Interviewer: The target is a DUF1257 domain-containing protein from Candidatus Bathyarchaeota archaeon: MSHYSIYKTKVGNINAELLKQAIASLAREIGAEVVTAVFSWGDQKHDVLTGLKTANLPRGIGFGVDKDGTLTVHGDAYGQHEEFNRIQTLAQNYIKAYKVAQNARALNPRAKMQMTVRQKEVLLEVVI

The starting nanobody, numbered sequentially, is: QVQLQESGGGLVQAGGSLRVSCAASGRTSNIFVMAWFRQAPGKEREFLAAMNLNRNTKYGDSVRGRFTISRDYAKNSVDLQLDGLRPEDTAVYYCAAQYHGPNYRDEETYDYWGQGTQVTVSS

Computed backbone of the complex, before any changes:
């Protein structure tokens, strides 16, 4: 029986380019590997737009964008539920903050911004 | 929202080649997979090839080595080069697109379809 799922979050107004950039940035912050495939029960491979892999998330977690610009989460949480849920929550918060940071930089190119990651939370500091 | 338009079909002799193209328009930036299928009269629709945004490709077993999928970024199109054509390759060739791609071969996962382009291979 497959435990692989794709579900839609409430994080909207994103596109594929922004998502790839945000996930690459998050990966650097937390020391995760950026991946383009994740795995489900029985080592079944599933291609994803982007994703993260860590020691505590060995099958990875994937991310995509649906037709209306909403973030989707892809993967198999079975046997890795706690880390999968932590990372998906962190990713959603990071993408929202990343989007705010991009918009702020577009409006004020001299703005300096710092994003800090804690467990599931993201703090964005903007200094003009 | 997304419109797909195939072109490049036609009549060709056995052993010949054709290139079919799929142009995508509308809100295309988030399409993850574009694929080609075909359907011959009286047969079920058959998966031929797919390519995702990360340039990974997959081919149907019956066309491996003869058909090549490629992306033309200048034309915003996904093309299928059909080489070594046989009369049994005669079919309507369809372009399809999806946002999520757990199974490239499953036609039910595709959100958008073109109207098709006819390829006829004479003996």
């Amino acid at each position: 029986m497959s435990h692989y799922s794709i579900y839609k979050t409430k994080v909207g107004n994103i596109n594929a380019e922004l998502l790839k950039q945000a996930i690459a940035s998050l990966a650097r912050e937390i020391g995760a590997e950026v991946v383009t495939a994740v795995f489900s029960w029985g080592d079944q491979k599933h291609d994803v737009l982007t994703g993260l892999k860590t020691a505590n998330l060995p099958r990875g977690i994937g991310f995509g964008v649906d037709k209306d610009g909403t973030l989707t989460v892809h993967g198999d949480a079975y046997g890795q539920h706690e880390e999968f849920n932590r990372i998906q929550t962190l990713a959603q918060n990071y993408i929202k903050a990343y989007k705010v940071a991009q918009n702020a930089r577009a409006l004020n190119p001299r703005a300096k911004m710092q994003m800090t990651v804690r467990q599931k939370e993201v703090l964005l500091e903007v200094v003009i | 929202q997304v419109q797909l338009q195939e072109s490049g079909g036609g009549l060709v002799q056995a052993g010949g080649s054709l290139r079919v193209s799929c142009a995508a328009s509308g809100r295309t930036s988030n399409i993850f997979v574009m694929a080609w299928f075909r359907q011959a009269p009286g047969k079920e629709r058959e998966f031929l090839a797919a390519m995702n945004l990360n340039r990974n490709t997959k081919y149907g077993d019956s066309v491996r080595g003869r058909f090549t999928i490629s992306r033309d970024y200048a034309k915003n199109s996904v093309d299928l080069q059909l080489d070594g054509l046989r009369p049994e390759d005669t079919a309507v060739y369809y372009c399809a697109a999806q946002y999520h791609g757990p199974n490239y071969r499953d036609e039910e996962t595709y959100d958008y379809w073109g109207q098709g382009t006819q390829v006829t291979v004479s003996s």

All structures and outcomes here are computed, with no experimental confirmation.

Is the F32Y+H100E variant predicted to gain or lose affinity?

Designer: Likely to lose a great deal, with no reliable binding mode. In the parent, CDR1's Phe32 rests against target Asp47, Val48 and Leu49, and CDR3's His100 against target Ile6, Asp66, Thr72 and His74. An added hydroxyl may crowd the first patch, and glutamate may repel Asp66 in the second.

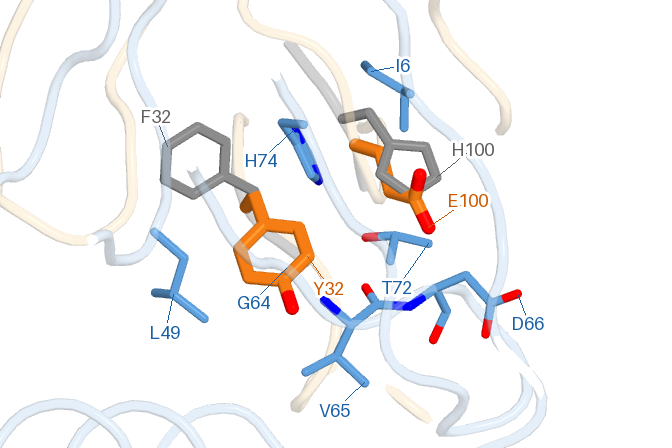
F32Y+H100E on the parent's pose, with old side chains gray, new ones orange, and target residues including Ile6, Leu49 and Asp66 blue. The close-ups each come from a single predicted structure, whose polar contacts are dashed; the discussion ignores those that don't recur across predictions.

Interviewer: Say we put N54V+Y99M into the binder. Gain, loss, or no real change?

Designer: A large predicted loss. Asn54 in CDR2 hydrogen-bonds to target Lys20 and the backbone of Val48 and Leu49, which valine's side chain cannot do. Methionine also removes the CDR3 ring lying against target Asp66 and Lys67. Either could be responsible.

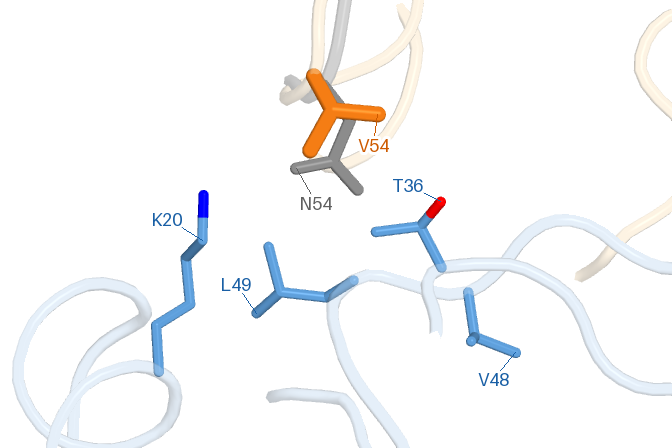
N54V on the parent's pose, beside target Lys20, Thr36, Val48 and Leu49.

Interviewer: If F32L+Y99W+P102Y were built, would it beat the parent?

Designer: Probably not; it would fall far short. Leucine takes away the ring against target Asp47 through Leu49, while larger rings arrive in CDR3 near target Asp66 and Ile6. The modelled complex is too uncertain to show which matters.

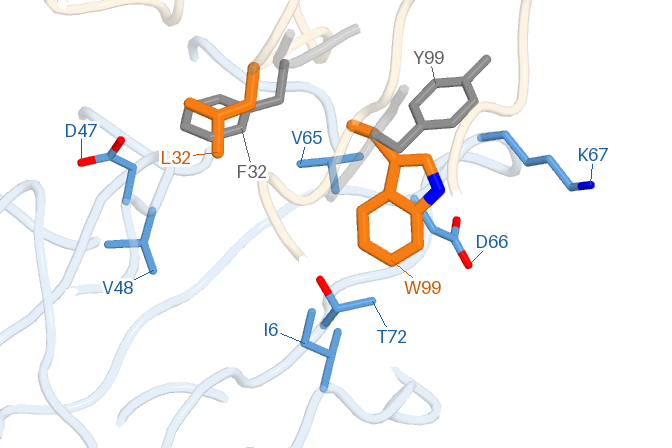
F32L and Y99W, with target residues including Asp47, Val48, Asp66 and Lys67.

Interviewer: Does binding rise after L53R+P102Y+Y104P?

Designer: Yes, it is predicted to rise, and this becomes the parent. Arg53 in CDR2 keeps leucine's contact with target Leu49, reaches Ala16 and forms a salt bridge with Glu17. Tyr102 touches target Ile6, as proline does. Pro104 gives up tyrosine's hydrogen bond to target Asp47, which now pairs with binder Lys58. Contacts with target Asn15 and Thr72 also drop away, so this is a net gain that I cannot assign to one replacement.

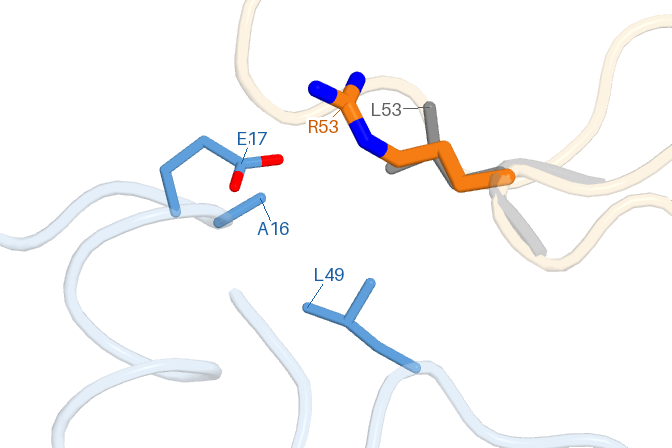
L53R beside target Ala16, Glu17 and Leu49.

Interviewer: How do you assess the affinity of R27Q+N30Y+N52R?

Designer: It is expected to be much lower. Binder Arg27 only grazes target Lys67, but Asn30 hydrogen-bonds to the backbone of target Ala16, and Asn52 to target Asp47. Tyrosine and arginine may be too large for those short-range bonds, even though arginine's charge suits an aspartate.

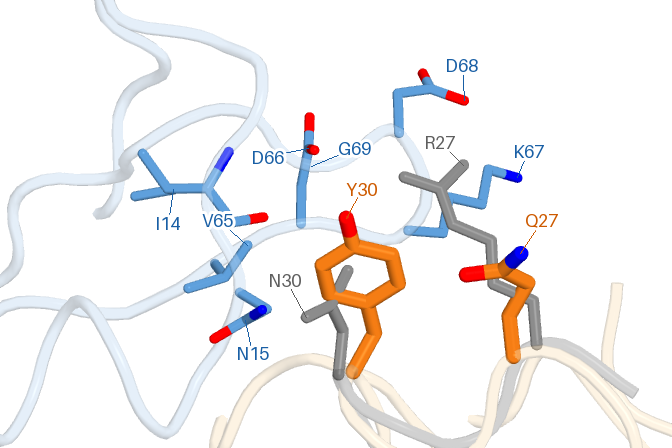
N30Y and R27Q on the parent's pose, near target Asn15, Val65 and Lys67.

Interviewer: Suppose we make R53L+Y102H+D111Y. What happens to binding?

Designer: No real change is predicted, so the parent stays. Leu53 keeps target Leu49 but loses Ala16 and the Glu17 salt bridge. In CDR3, His102 still meets target Ile6, Tyr111 gains a contact with target Lys67, and His100 gains a hydrogen bond to target Asp66. These changes may offset each other.

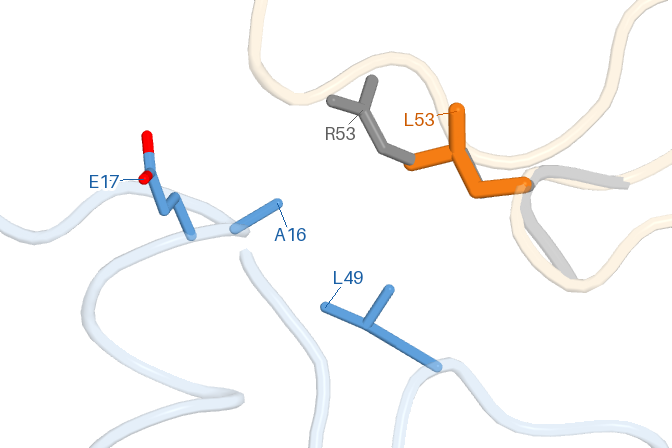
R53L with target Ala16, Glu17 and Leu49.

Interviewer: Would R27Y+Y99W+Y112F outdo the parent?

Designer: Probably not; they'd be even. Trp99 keeps tyrosine's contacts with target Asp66 and Lys67 and spreads onto Ile6, Val65 and Thr72. Phe112 settles against target Lys67, while binder position 27 still only brushes it. Position 99 evidently has room for a larger ring, but the extra contacts bring no net benefit, and the parent is kept.

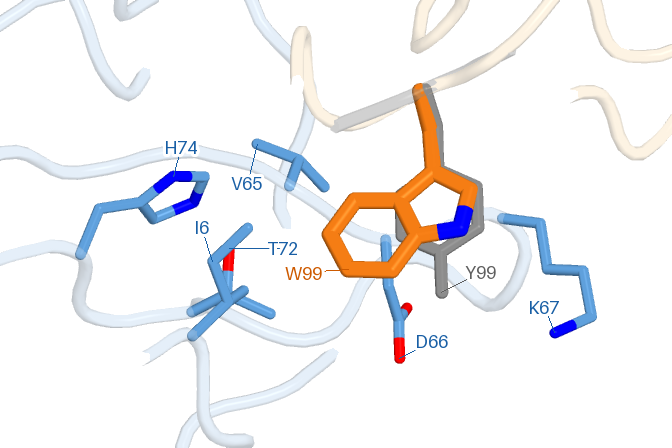
Y99W among target Ile6, Val65, Asp66, Lys67 and Thr72.

Interviewer: Does S29G+N54P raise binding?

Designer: No, predicted binding falls sharply. Ser29 in CDR1 hardly reaches target Ala16, whereas Asn54 sits against target Thr36 and bonds to the backbone of Val48 and Leu49. Proline cannot donate a hydrogen bond and constrains the loop, making it my main suspect, though glycine could also loosen CDR1.

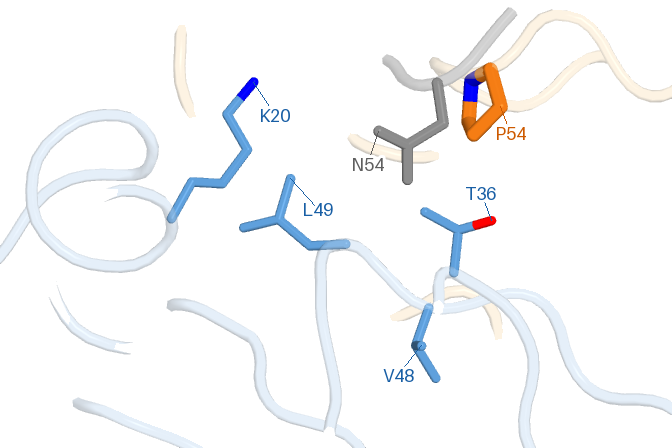
N54P near target Lys20, Thr36, Val48 and Leu49.

Interviewer: Is N30L+N52L+R53E expected to gain or lose affinity?

Designer: Likely to lose heavily, with no dependable pose. The leucines are close to asparagine in size but cannot reproduce its hydrogen bonds to target Ala16 and Asp47. Glu53 also puts a negative charge where arginine pairs with target Glu17, plausibly turning attraction into repulsion.

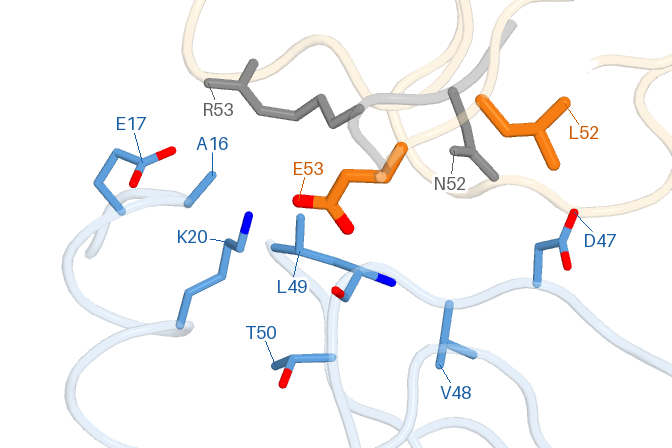
R53E and N52L on the parent's pose, near target Glu17, Asp47 and Leu49.

Interviewer: Say we introduce R27Y+N54A+Y112N. Gain, loss, or neither?

Designer: A large loss in the prediction. Tyr27 has already appeared in a neutral variant, and binder Tyr112 only skims target Lys67. That points toward Ala54, which lacks the amide that bonds to the target backbone. Alanine is unlikely to crowd anything, so missing hydrogen bonds are the simpler explanation, although Asn112 may contribute.

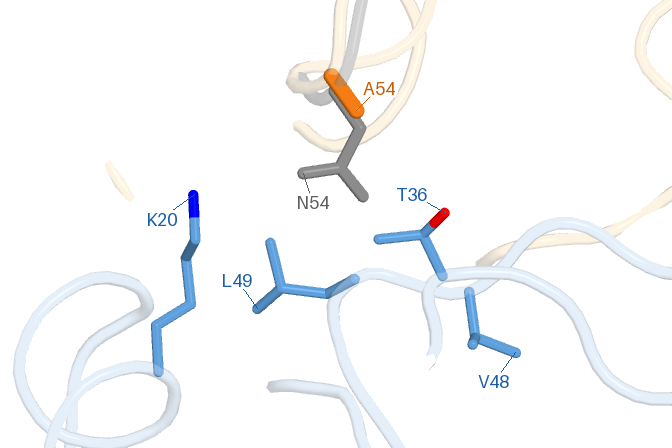
N54A on the parent's pose, with target Lys20, Thr36, Val48 and Leu49.

Interviewer: Assuming R53L+P104Y were built, would it be predicted to beat the parent?

Designer: Most likely, yes, and it becomes the new parent. Tyr104 again lies against target Asp47 and hydrogen-bonds to it, and binder Asn30 regains target Asn15. Leu53 keeps target Leu49, while the salt bridges to target Glu17 and Asp47 both go, so neither appears essential.

Both replacements restore starting residues, leaving P102Y as the only difference from the start. That isolates Tyr102 as a predicted improvement, perhaps because its ring offers more packing surface than proline.

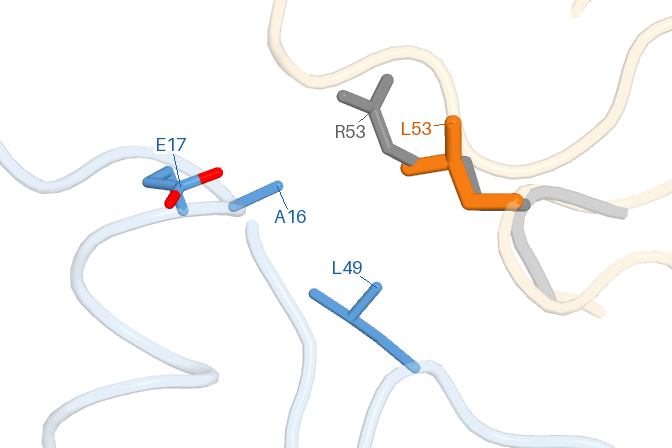
R53L next to target Ala16, Glu17 and Leu49.

Interviewer: Does binding go up with N30L+Y99D?

Designer: No, it is expected to drop steeply. Leu30 removes the amide that bonds to target Ala16 while nestling against Asn15 and Val65. Asp99 trades a broad ring for a small acid beside target Asp66, where like charges could repel.

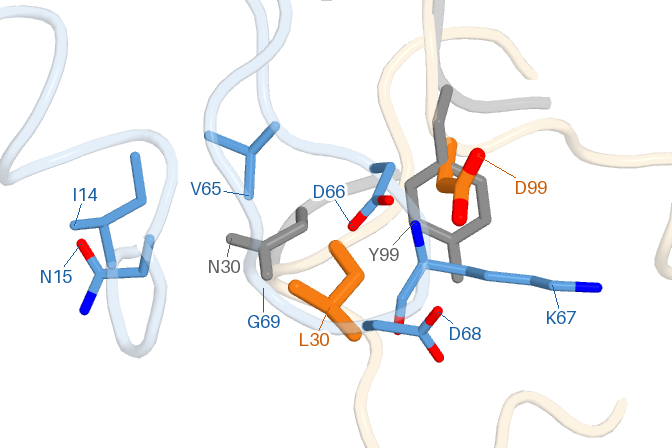
N30L+Y99D on the parent's pose, near target Asn15, Val65, Asp66 and Lys67.

Interviewer: Which way is affinity predicted to move with N54E+Y99K?

Designer: Likely far down. Each new charge has a potential partner, target Lys20 for Glu54 and target Asp66 for Lys99, yet no convincing complex emerges. Glutamate cannot donate hydrogen bonds as asparagine does, and lysine lacks tyrosine's flat face. Charge pairing apparently does not make up the difference.

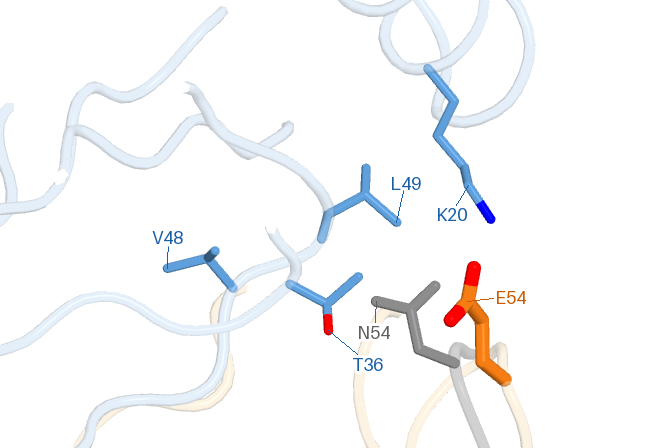
N54E on the parent's pose, beside target Lys20, Thr36, Val48 and Leu49.

Interviewer: Suppose the binder carries F32H+L53Q. Gain, loss, or no real change?

Designer: A large computed loss. Binder Phe32 and Leu53 both lean on target Leu49, forming a small hydrophobic cluster. Both replacements are more polar and probably cost more to bury there, though their separate effects are unknown.

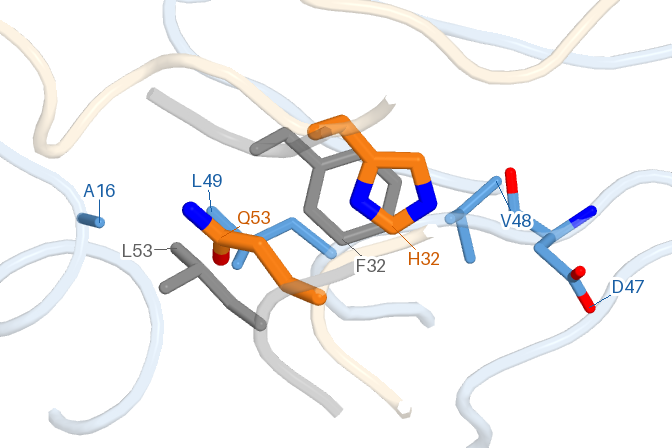
F32H+L53Q with target Ala16, Asp47, Val48 and Leu49.

Interviewer: Would Y99F+D111N beat the parent?

Designer: Probably not; it would fall short. Phe99 still lies against target Asp66 and Lys67, but Asn111 loses aspartate's faint contact with that lysine, and binder His100 leaves target Ile6. The missing hydroxyl or a weaker attraction to Lys67 could matter; the contacts do not settle it.

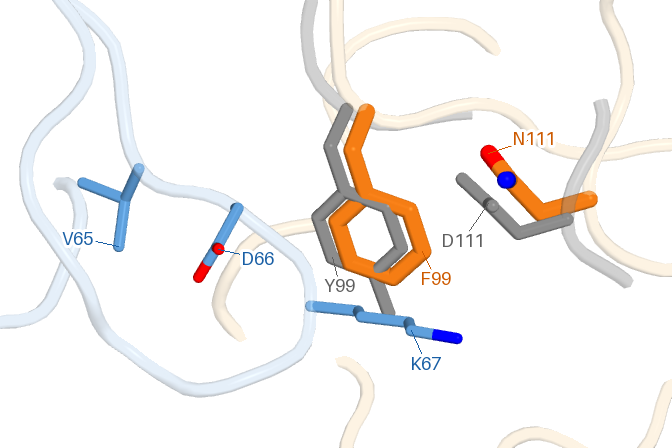
Y99F+D111N near target Val65, Asp66 and Lys67.

Interviewer: Does binding rise after S29N+Y99K?

Designer: No, modelled binding falls a long way. Binder Ser29 makes only glancing contact with target Asn15 and Ala16, so the ring lost from target Asp66 and Lys67 seems the likelier cause. That fits the other nonaromatic replacements at binder position 99, though none comes alone.

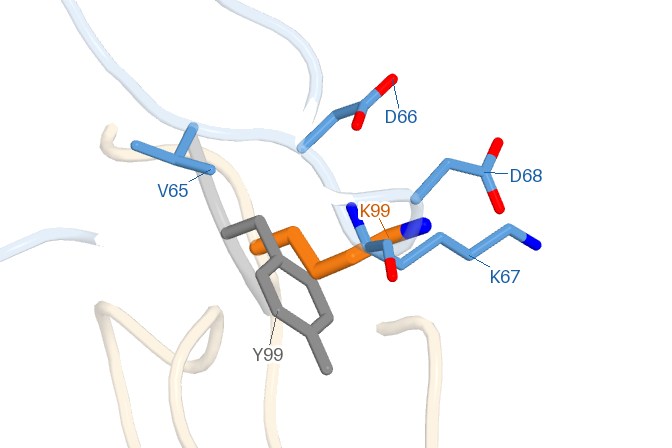
Y99K on the parent's pose, with target Val65, Asp66, Lys67 and Asp68.

Interviewer: Is Q98K+E107P expected to gain or lose affinity?

Designer: Likely to gain, and both replacements are carried forward. Neither CDR3 position holds a stable contact with the target before or after, but binder Tyr102 now reaches target His46. The effect may be indirect: proline could steady the loop, and the more positive charge could suit a site rich in aspartates. The contacts establish neither explanation.

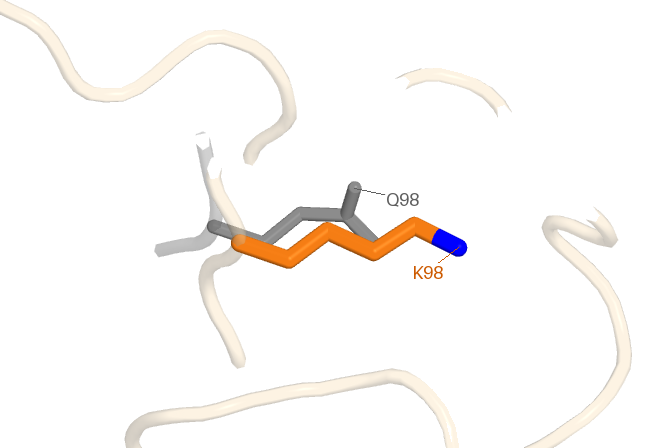
Q98K, with no target residue near enough to be drawn.

Interviewer: Which design is best overall?

Designer: That last variant, which is predicted to bind far better than the start and differs from it by Q98K+P102Y+E107P: QVQLQESGGGLVQAGGSLRVSCAASGRTSNIFVMAWFRQAPGKEREFLAAMNLNRNTKYGDSVRGRFTISRDYAKNSVDLQLDGLRPEDTAVYYCAAKYHGYNYRDPETYDYWGQGTQVTVSS

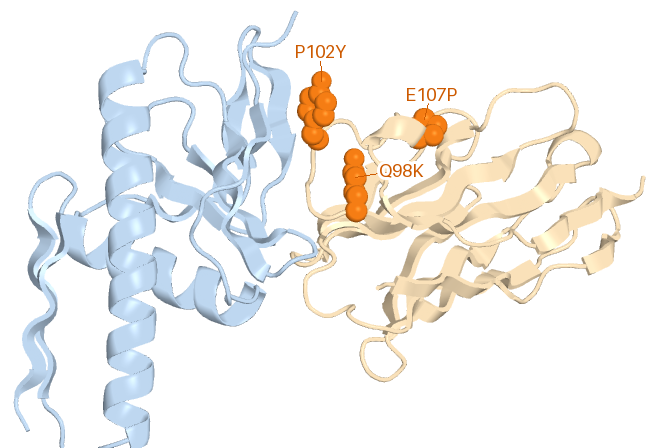
The whole final complex, with the target pale blue, the binder pale orange, and the Q98K+P102Y+E107P side chains as orange spheres.

Interviewer: What does this target want from a binder?

Designer: The predictions favor short polar side chains for hydrogen bonding: Asn30 for the backbone of target Ala16, Asn52 for target Asp47, and Asn54 for target Lys20 and the backbone of Val48 and Leu49. Beside them, they favor Phe32 and Leu53 against target Leu49, although arginine is accommodated at 53. Binder Lys58 adds a salt bridge to target Asp47.

In CDR3 they favor rings: tyrosine or possibly tryptophan at 99 against target Asp66 and Lys67, His100 on target Ile6, Tyr102 against target Tyr4 and His46, and Tyr104 bonding to target Asp47. Lys98 and Pro107 help as a pair without steady contacts of their own.

They disfavor replacing those asparagines, swapping out Phe32, removing the ring at 99, or placing acids beside target Glu17 and Asp66. These cautions are inferred from combined replacements, but together they favor keeping the CDR1 and CDR2 contacts intact while refining CDR3 around its aromatic residues.